Designing an antibody against a Clostridium DUF6171 protein

A glycine wedged between two cysteines sits in a loop of our target, a DUF6171 family protein from Clostridium. An antibody Fv covers this loop and reaches the helices nearby. No design here has been made or tested, and all structures and binding effects are predictions.

Target: MDSSCKRCLIQDSINNKYYKTVLEYINSLDASIKTDDTTYKLRLSLCKECDFLINGICNQCGCFVEIRACKKDNYCPNINSKW

Starting antibody: VH: QVQLQESGPGLVKPSETLSLTCTVSGGSISNVLYYWGWIRQPPGKGLEWIGSILALGNTFYNPSLKSRVTISVDTSKNQFSLKMNSMTAADTAVYYCARRPPPGLDKDSPSFSIEFDYWGQGTLVTVSS VL: QSALTQPPSVSGAPGQRVAISCTGSSATIGPGNSVHWYQQLPRTAPKLLIYGNSNRPSGVPDRFSGSQSGTSASLVITGLQPEDEADYFCQSSYSGRNIIVFGTGTKVTVL

This is the structural model for those sequences.
Amino acid sequence: MDSSCKRCLIQDSINNKYYKTVLEYINSLDASIKTDDTTYKLRLSLCKECDFLINGICNQCGCFVEIRACKKDNYCPNINSKW
Amino acid sequence: QVQLQESGPGLVKPSETLSLTCTVSGGSISNVLYYWGWIRQPPGKGLEWIGSILALGNTFYNPSLKSRVTISVDTSKNQFSLKMNSMTAADTAVYYCARRPPPGLDKDSPSFSIEFDYWGQGTLVTVSS
Amino acid sequence: QSALTQPPSVSGAPGQRVAISCTGSSATIGPGNSVHWYQQLPRTAPKLLIYGNSNRPSGVPDRFSGSQSGTSASLVITGLQPEDEADYFCQSSYSGRNIIVFGTGTKVTVL
Repeated sequence: MDSSCKRCLIQDSINNKYYKTVLEYINSLDASIKTDDTTYKLRLSLCKECDFLINGICNQCGCFVEIRACKKDNYCPNINSKW
Repeated sequence: QVQLQESGPGLVKPSETLSLTCTVSGGSISNVLYYWGWIRQPPGKGLEWIGSILALGNTFYNPSLKSRVTISVDTSKNQFSLKMNSMTAADTAVYYCARRPPPGLDKDSPSFSIEFDYWGQGTLVTVSS
Repeated sequence: QSALTQPPSVSGAPGQRVAISCTGSSATIGPGNSVHWYQQLPRTAPKLLIYGNSNRPSGVPDRFSGSQSGTSASLVITGLQPEDEADYFCQSSYSGRNIIVFGTGTKVTVL
């Protein structure tokens, strides 16, 4: 596997094939479980400042932060929660 | 239908490195929503999770084994692999590869799944001089 | 490894009900931390039997059911059949973490 990208969202990746898969999953979620765009963007900006973010994945929970942050009832799994 | 198959040597000498490969067919390892795992089972005993990997190369390891385990992925071959250093008799086990499915779409679904929905048939690895 | 505790064995006659407990802690079983179950027939790989506490994958008979309460989970087999003789394992993770734990395993014997 190529070198890891620290503090990168998957949408920031030059390799669009991985982002497409993540985006299709997000677009398939029921709109009622998604948070509003302002909250979503804030959560993502906080994740980009976290050392556990590698290749779009939070290495605490093992999930794409774009997926975790878009669900309104989710929370940051870090012991020092960022959102 | 997705199928997983372990391959590698059945006999390893003490202190040497185990190297196993899992070949995935009927599906693509490049789908980044799936995790690919290694689990072992000593004869007559329980299951122990070794670690997991996804196509991007992120790895997650059992803390008790982390110092001697490396899991890697080769998306061009549709394979993922296990290396375990410093093998001892206590490491004699059946080694399984397995798949973790994408998370569900409903309100109560987690942001990643932890269950293993497909398993290889397993390969016995014996550590003996 | 921090394991989930299961009884080593349970037994029942054909047609009877057996229950298998899976005991964890607040770090492994509870709200937001589901329990999964596997059936392992002799000399075969484990097979997913129950996921998300109580859901059956396609092809799993409804005589298998799962539940969770407090820091424990339970697998119940009703109408026990000879083919149910197998090892059963529960599984969860540490809450909010990608660290997998399995139960100690239970052998079900059909008398």

Antibody residues carry H: or L: for the heavy or light chain, numbered sequentially along each, while target residues have no prefix. Every round mutates the baseline, the best design so far. Mutations arrive together, so explanations are inferences.

Round 1. The third heavy-chain loop, CDR-H3, takes P to M at position H:102, G to D at H:104 and D to S at H:106. The proline has no steady contact, the glycine backbone hydrogen-bonds to Y25, and the aspartate grazes I33. Does the variant retain less predicted affinity than the starting antibody? Result: No, it holds more and becomes the baseline. H:M102 packs against C63 and F64, H:D104 forms a salt bridge with K71 and hydrogen-bonds to N74, and the H:S106 backbone bonds to K71. Added nonpolar contact and complementary charge probably both help.

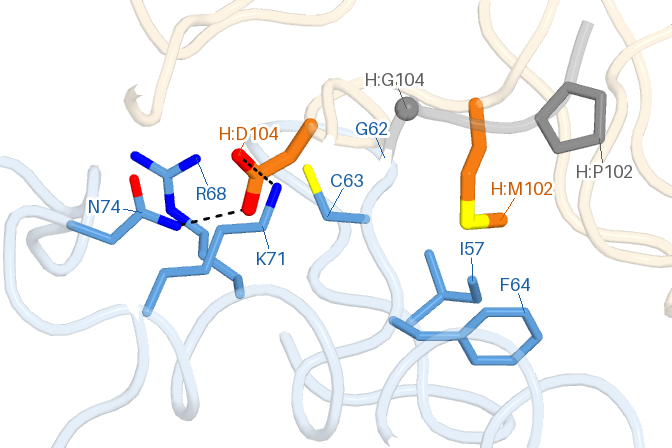
G to D at H:104 and P to M at H:102 near C63, F64 and K71, with the old binder overlaid on the new pose, old side chains gray, new ones orange and target residues blue. In every panel, a dashed line is a polar contact in that particular model; some don't hold up in repeat predictions, and the text doesn't count them.

Round 2. Next come L to Y at position H:56, F to W at H:112 and R to T at L:97. The leucine lies against I10, N15, Y18 and F64, the phenylalanine touches C61, and the arginine hydrogen-bonds to Q60 and the P77 backbone. Is the predicted effect enhancing, neutral or detrimental? Result: Detrimental. Both new aromatics find contacts, with H:W112 reaching R68, Y75 and P77, but L:T97 only brushes the target. Losing arginine's hydrogen bonds may outweigh the extra packing.

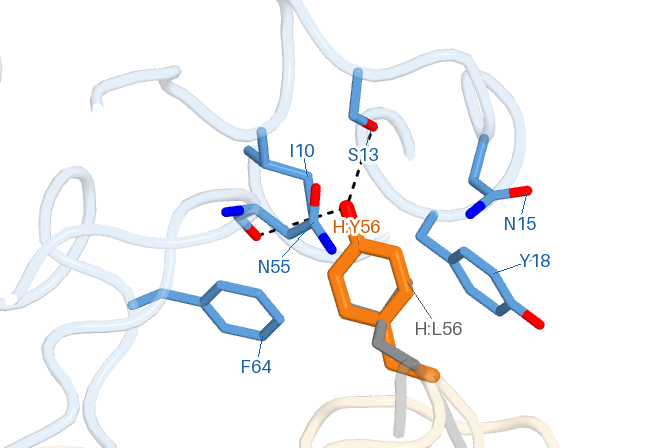
L to Y at H:56, beside I10, Y18, N55 and F64.

Round 3. We try N to W at position H:58, F to L at H:60 and D to I at H:104. The asparagine hydrogen-bonds to N55 and the I54 backbone, the phenylalanine rests on N59 and G62, and the aspartate holds K71 and N74. Would this strengthen the modelled grip? Result: No, it weakens it. H:W58 packs against I54 and I57 without hydrogen bonding, H:L60 loses steady contact, and H:I104 hardly reaches K71. Hydrophobic side chains seem poor replacements for these polar links.

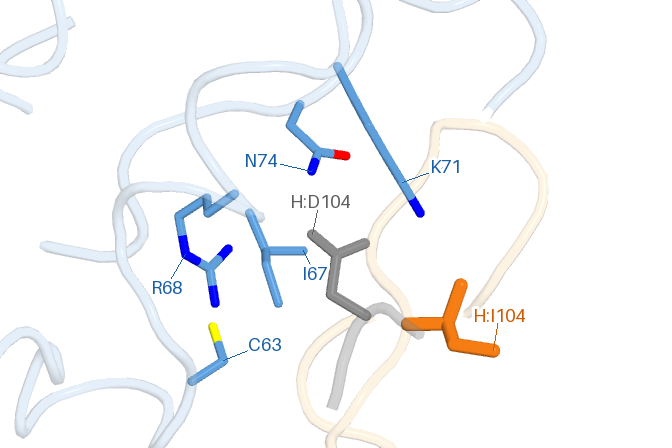
D to I at H:104, near R68, K71 and N74.

Round 4. The mutations are M to P at position H:102, S to Y at H:106 and D to Y at H:108. The methionine covers C63 and F64, the serine backbone bonds to K71, and the aspartate has no steady partner. Is less affinity expected than for the baseline? Result: Yes, it retains less. H:P102 loses the packing, and the H:D104 salt bridge to K71 disappears. H:Y106 bonds to Y25 and K71 only through its backbone, and H:Y108 finds no partner, so the rings apparently offer little compensation.

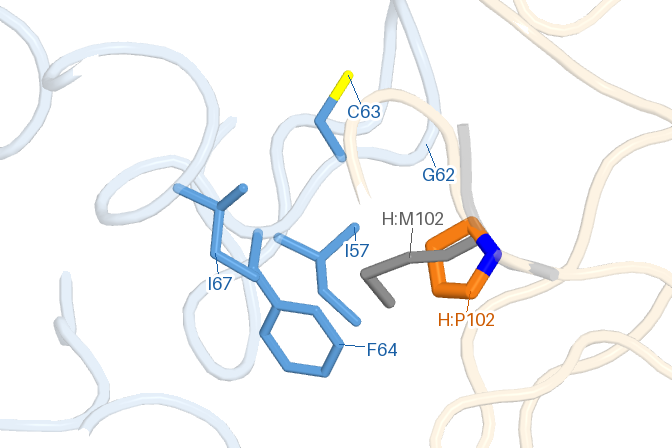
M to P at H:102, near I57, C63 and F64.

Round 5. Here M to P at position H:102 joins D to G at H:104 and K to G at H:107. These residues contact C63 and F64, the patch around K71, and S28 and L29, respectively. How should we classify the computed effect on affinity? Result: Detrimental. H:P102 just grazes Y25, H:G104 makes a backbone bond to it, and H:G107 skims D30 and I33. Neighboring H:P103 also leaves G62 and C63, suggesting that these side chains help seat the loop.

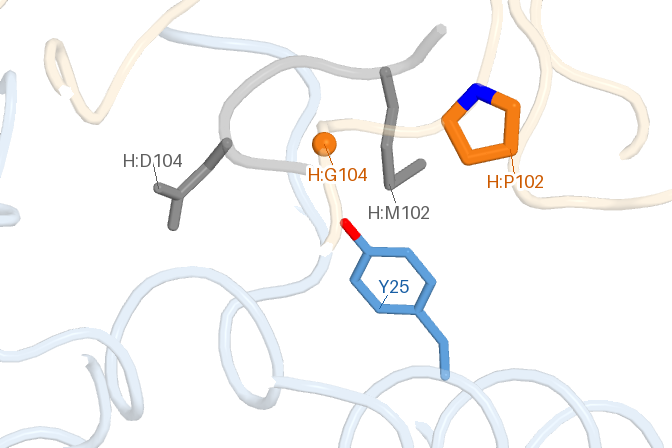
D to G at H:104 and M to P at H:102 near Y25, with the old binder overlaid on the new pose.

Round 6. Consider S to N at position H:30, P to A at H:103 and L to I at H:105. The serine brushes Y18, the proline sits against G62 and C63, and the leucine packs against Y25 and bonds to it through the backbone. Is a firmer hold predicted? Result: No, the grip weakens. H:N30 gains a hydrogen bond to Y18 and H:I105 keeps the Y25 contacts, but H:A103 scarcely meets the target. Proline's packing and rigidity may be the greater loss.

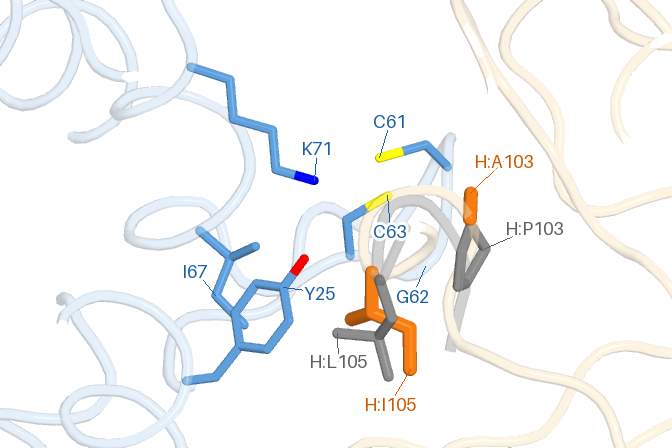
L to I at H:105 and P to A at H:103, near Y25, G62 and C63.

Round 7. Now we have Y to K at position H:35, K to W at H:107 and P to T at H:110. The tyrosine packs against G62 and bonds to its backbone, the lysine bonds to S28 and touches L29, and the proline has no steady contact. Does this variant keep less predicted affinity? Result: Yes, it keeps less. H:K35 preserves the G62 contacts, but neither H:W107 nor H:T110 engages the target, and H:F112 leaves C61. Lost contact along CDR-H3 is a plausible cause.

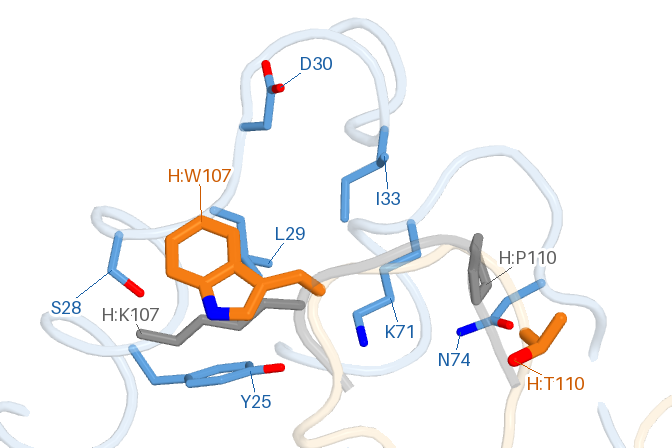
K to W at H:107 and P to T at H:110, near S28, L29 and K71.

Round 8. This round combines S to Y at position H:30, Y to K at H:35 and R to Q at L:97. The serine grazes Y18, the tyrosine bonds to G62, and the arginine links Q60 and P77. Is the modelled effect enhancing, neutral or detrimental? Result: Strongly detrimental. H:Y30 gains little, H:K35 touches G62 without the hydrogen bond, and L:Q97 only skims Q60. The K71 salt bridge also goes. Losing polar links on both chains probably explains the drop.

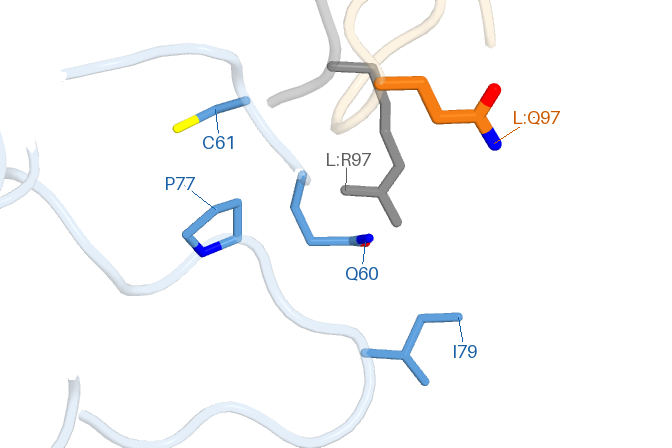
R to Q at L:97, near Q60 and P77.

Round 9. We test S to D at position H:30, L to S at H:54 and L to M at H:105. The serine barely reaches Y18, while the leucines rest against I57 and Y25, respectively. Would the predicted grip tighten? Result: Yes, it strengthens, and all three mutations enter the baseline. H:D30 forms a salt bridge with K17, and both bonds to and packs against Y18. H:M105 keeps the Y25 contacts. H:S54 largely releases I57, which H:M102 now touches. The new charge pair is an appealing explanation, though it is not tested alone.

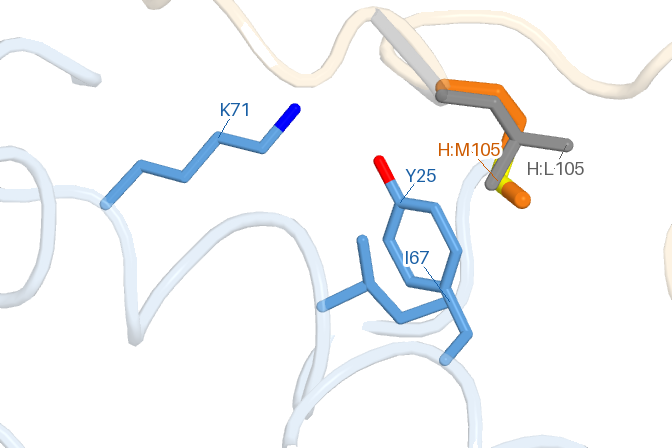
L to M at H:105, near Y25, I67 and K71.

Round 10. Next are L to A at position H:33, N to I at H:58 and F to M at H:60. The leucine packs against T21 and F64, the asparagine bonds to the I54 backbone, and the phenylalanine covers N59 and G62. Does computed affinity fall below the baseline's? Result: Yes, far below. H:A33 loses contact, H:I58 touches I54 and I57 but has no side-chain hydrogen bond to offer, and H:M60 keeps only N59. Thinner packing and the missing bond likely add up.

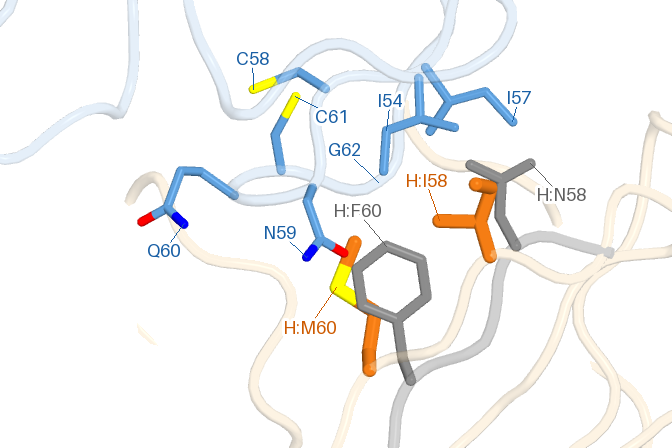
N to I at H:58 and F to M at H:60, near I54, I57, N59 and G62.

Round 11. The set is F to L at position H:60, G to A at L:96 and R to Y at L:97. The phenylalanine lies on N59 and G62, the glycine skims Q60, C61 and P77, and the arginine bonds to Q60 and P77. Which class fits the predicted effect? Result: Detrimental. All three replacements make only glancing contact. Leucine lacks a flat face to lay over the target's glycine, and tyrosine does not reproduce arginine's hydrogen bonds, so either could contribute.

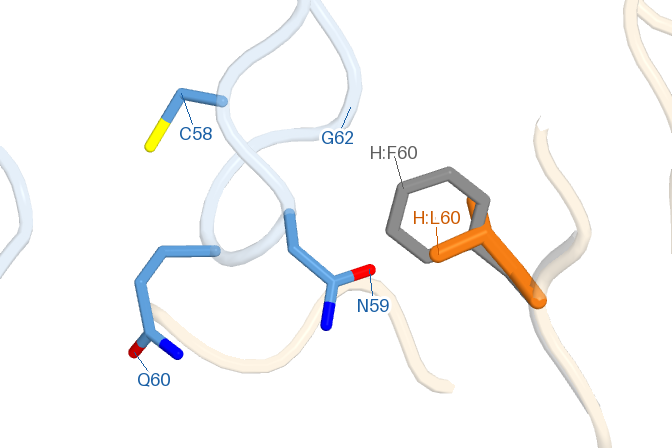
F to L at H:60, near N59 and G62.

Round 12. We try V to T at position H:32, T to I at H:59 and F to V at H:60. The valine nestles among Y18, T21 and F64, the threonine grazes N59, and the phenylalanine covers N59 and G62. Should we expect stronger binding? Result: No, much weaker. H:T32 only brushes Y18, and the other replacements have no steady contact. Threonine matches valine in shape, but its hydroxyl may suit this aromatic patch poorly, compounding the loss of the H:60 ring.

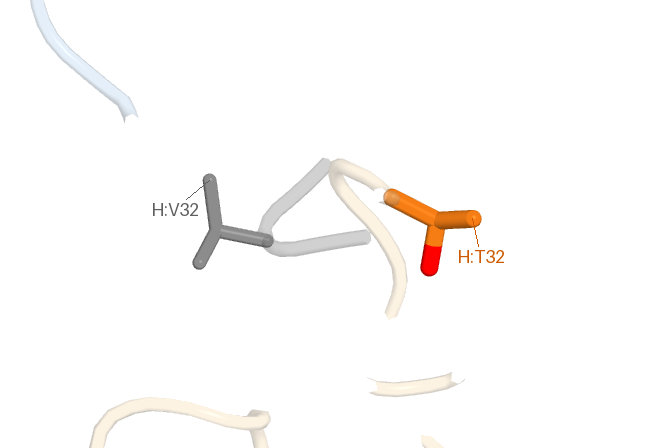
V to T at H:32, with the old binder overlaid on the new pose and no target residue near enough to draw.

Round 13. Here we make L to D at position H:56, D to S at H:104 and S to A at H:106. The leucine packs against Y18, N55 and F64, the aspartate holds K71 and N74, and the serine backbone bonds to Y25 and K71. Does the variant retain less modelled affinity? Result: Yes, far less. H:D56 keeps only Y18, while H:S104 and H:A106 keep only backbone bonds to K71. Putting charge into a nonpolar patch while removing it opposite a lysine is probably costly at both sites.

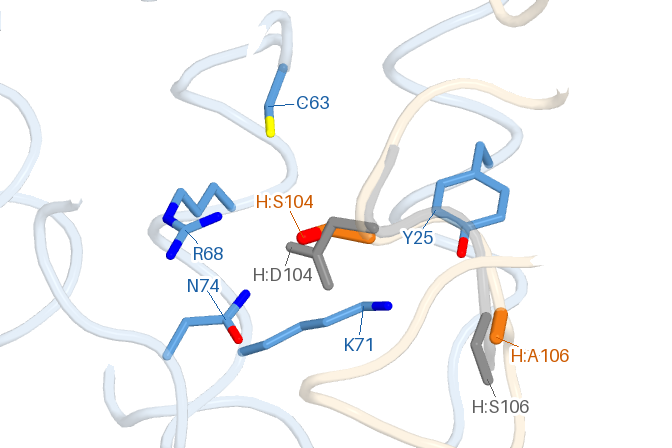
D to S at H:104 and S to A at H:106, near Y25, K71 and N74.

Round 14. Take D to Y at position H:30, L to S at H:56 and N to L at L:98. The aspartate engages K17 and Y18, the leucine contacts Y18, N55 and F64, and the asparagine lies against C61 and G62, bonding backbone to backbone with Q60. Enhancing, neutral or detrimental, as predicted? Result: Strongly detrimental. The pose shifts. H:Y30 spreads over N15, K17, Y18 and T21 without a salt bridge, H:S56 loses N55, and L:L98 touches only N59. The new contacts apparently cannot replace the lost ones, though the shift obscures individual effects.

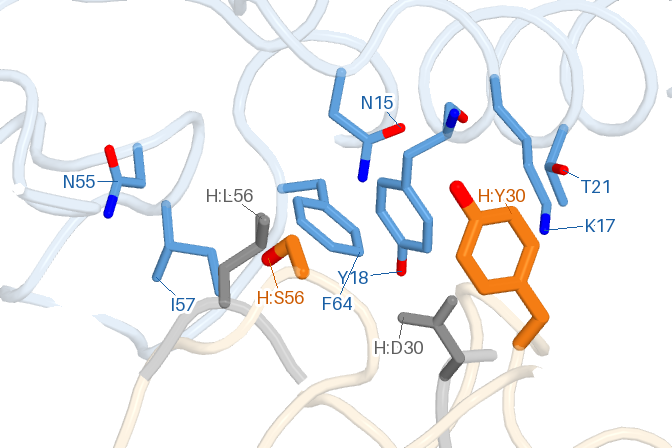
L to S at H:56 and D to Y at H:30, near K17, Y18, N55 and F64.

Round 15. The mutations are L to V at position H:33, D to A at H:104 and R to P at L:97. The leucine spans T21 and F64, the aspartate holds K71 and N74, and the arginine bonds to Q60 and P77. Would they strengthen the computed grip? Result: No, they weaken it greatly. H:V33 no longer reaches F64. H:A104 packs against C63, I67 and R68, and L:P97 against C61, but this seems a poor trade for the salt bridge and side-chain hydrogen bonds.

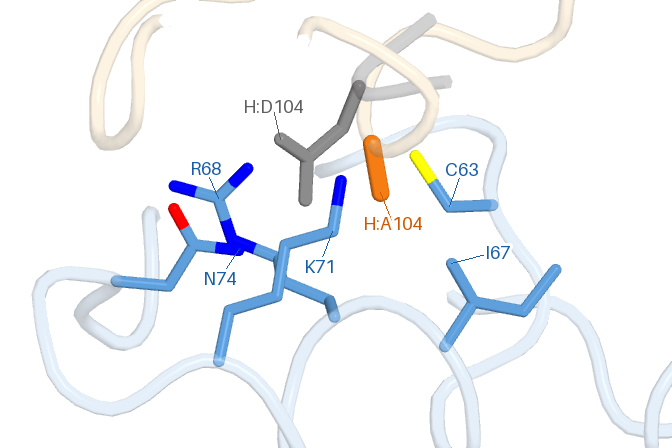
D to A at H:104, near C63, I67, R68 and K71.

The best design is the round 9 baseline, predicted to bind far better than the starting antibody. It carries H:M102, H:D104 and H:S106 from round 1, plus H:D30, H:S54 and H:M105.

Final antibody: VH: QVQLQESGPGLVKPSETLSLTCTVSGGSIDNVLYYWGWIRQPPGKGLEWIGSISALGNTFYNPSLKSRVTISVDTSKNQFSLKMNSMTAADTAVYYCARRPMPDMSKDSPSFSIEFDYWGQGTLVTVSS VL: QSALTQPPSVSGAPGQRVAISCTGSSATIGPGNSVHWYQQLPRTAPKLLIYGNSNRPSGVPDRFSGSQSGTSASLVITGLQPEDEADYFCQSSYSGRNIIVFGTGTKVTVL

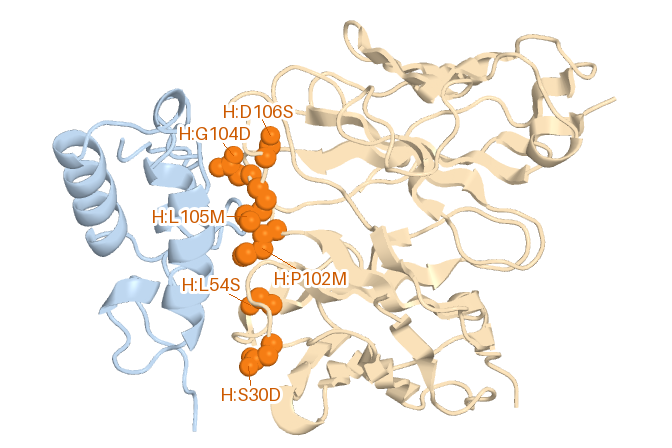
The final complex, with the target pale blue, the antibody pale orange and side chains that differ from the start shown as orange spheres.

So what does this target want? The predictions favor a nonpolar center with charge pairs at its edges. H:V32, H:L33, H:L56 and H:M102 surround F64, reaching Y18, T21 and I57, while H:M105 rests on Y25. The rings of H:Y35, H:F60 and H:P103 cover G62. Aspartates at H:30 and H:104 meet K17 and K71. Hydrogen bonds run from H:N58 to I54, from L:R97 to Q60 and P77, and from the L:N98 backbone to Q60.

The predictions argue against shrinking the central side chains or making them polar, giving up either aspartate, or replacing H:F60 or L:R97. Adding aromatic bulk brings no predicted gain in the combinations tried. Since no mutation is tested alone, the firmest lessons are those that recur, especially at H:60, H:104 and L:97.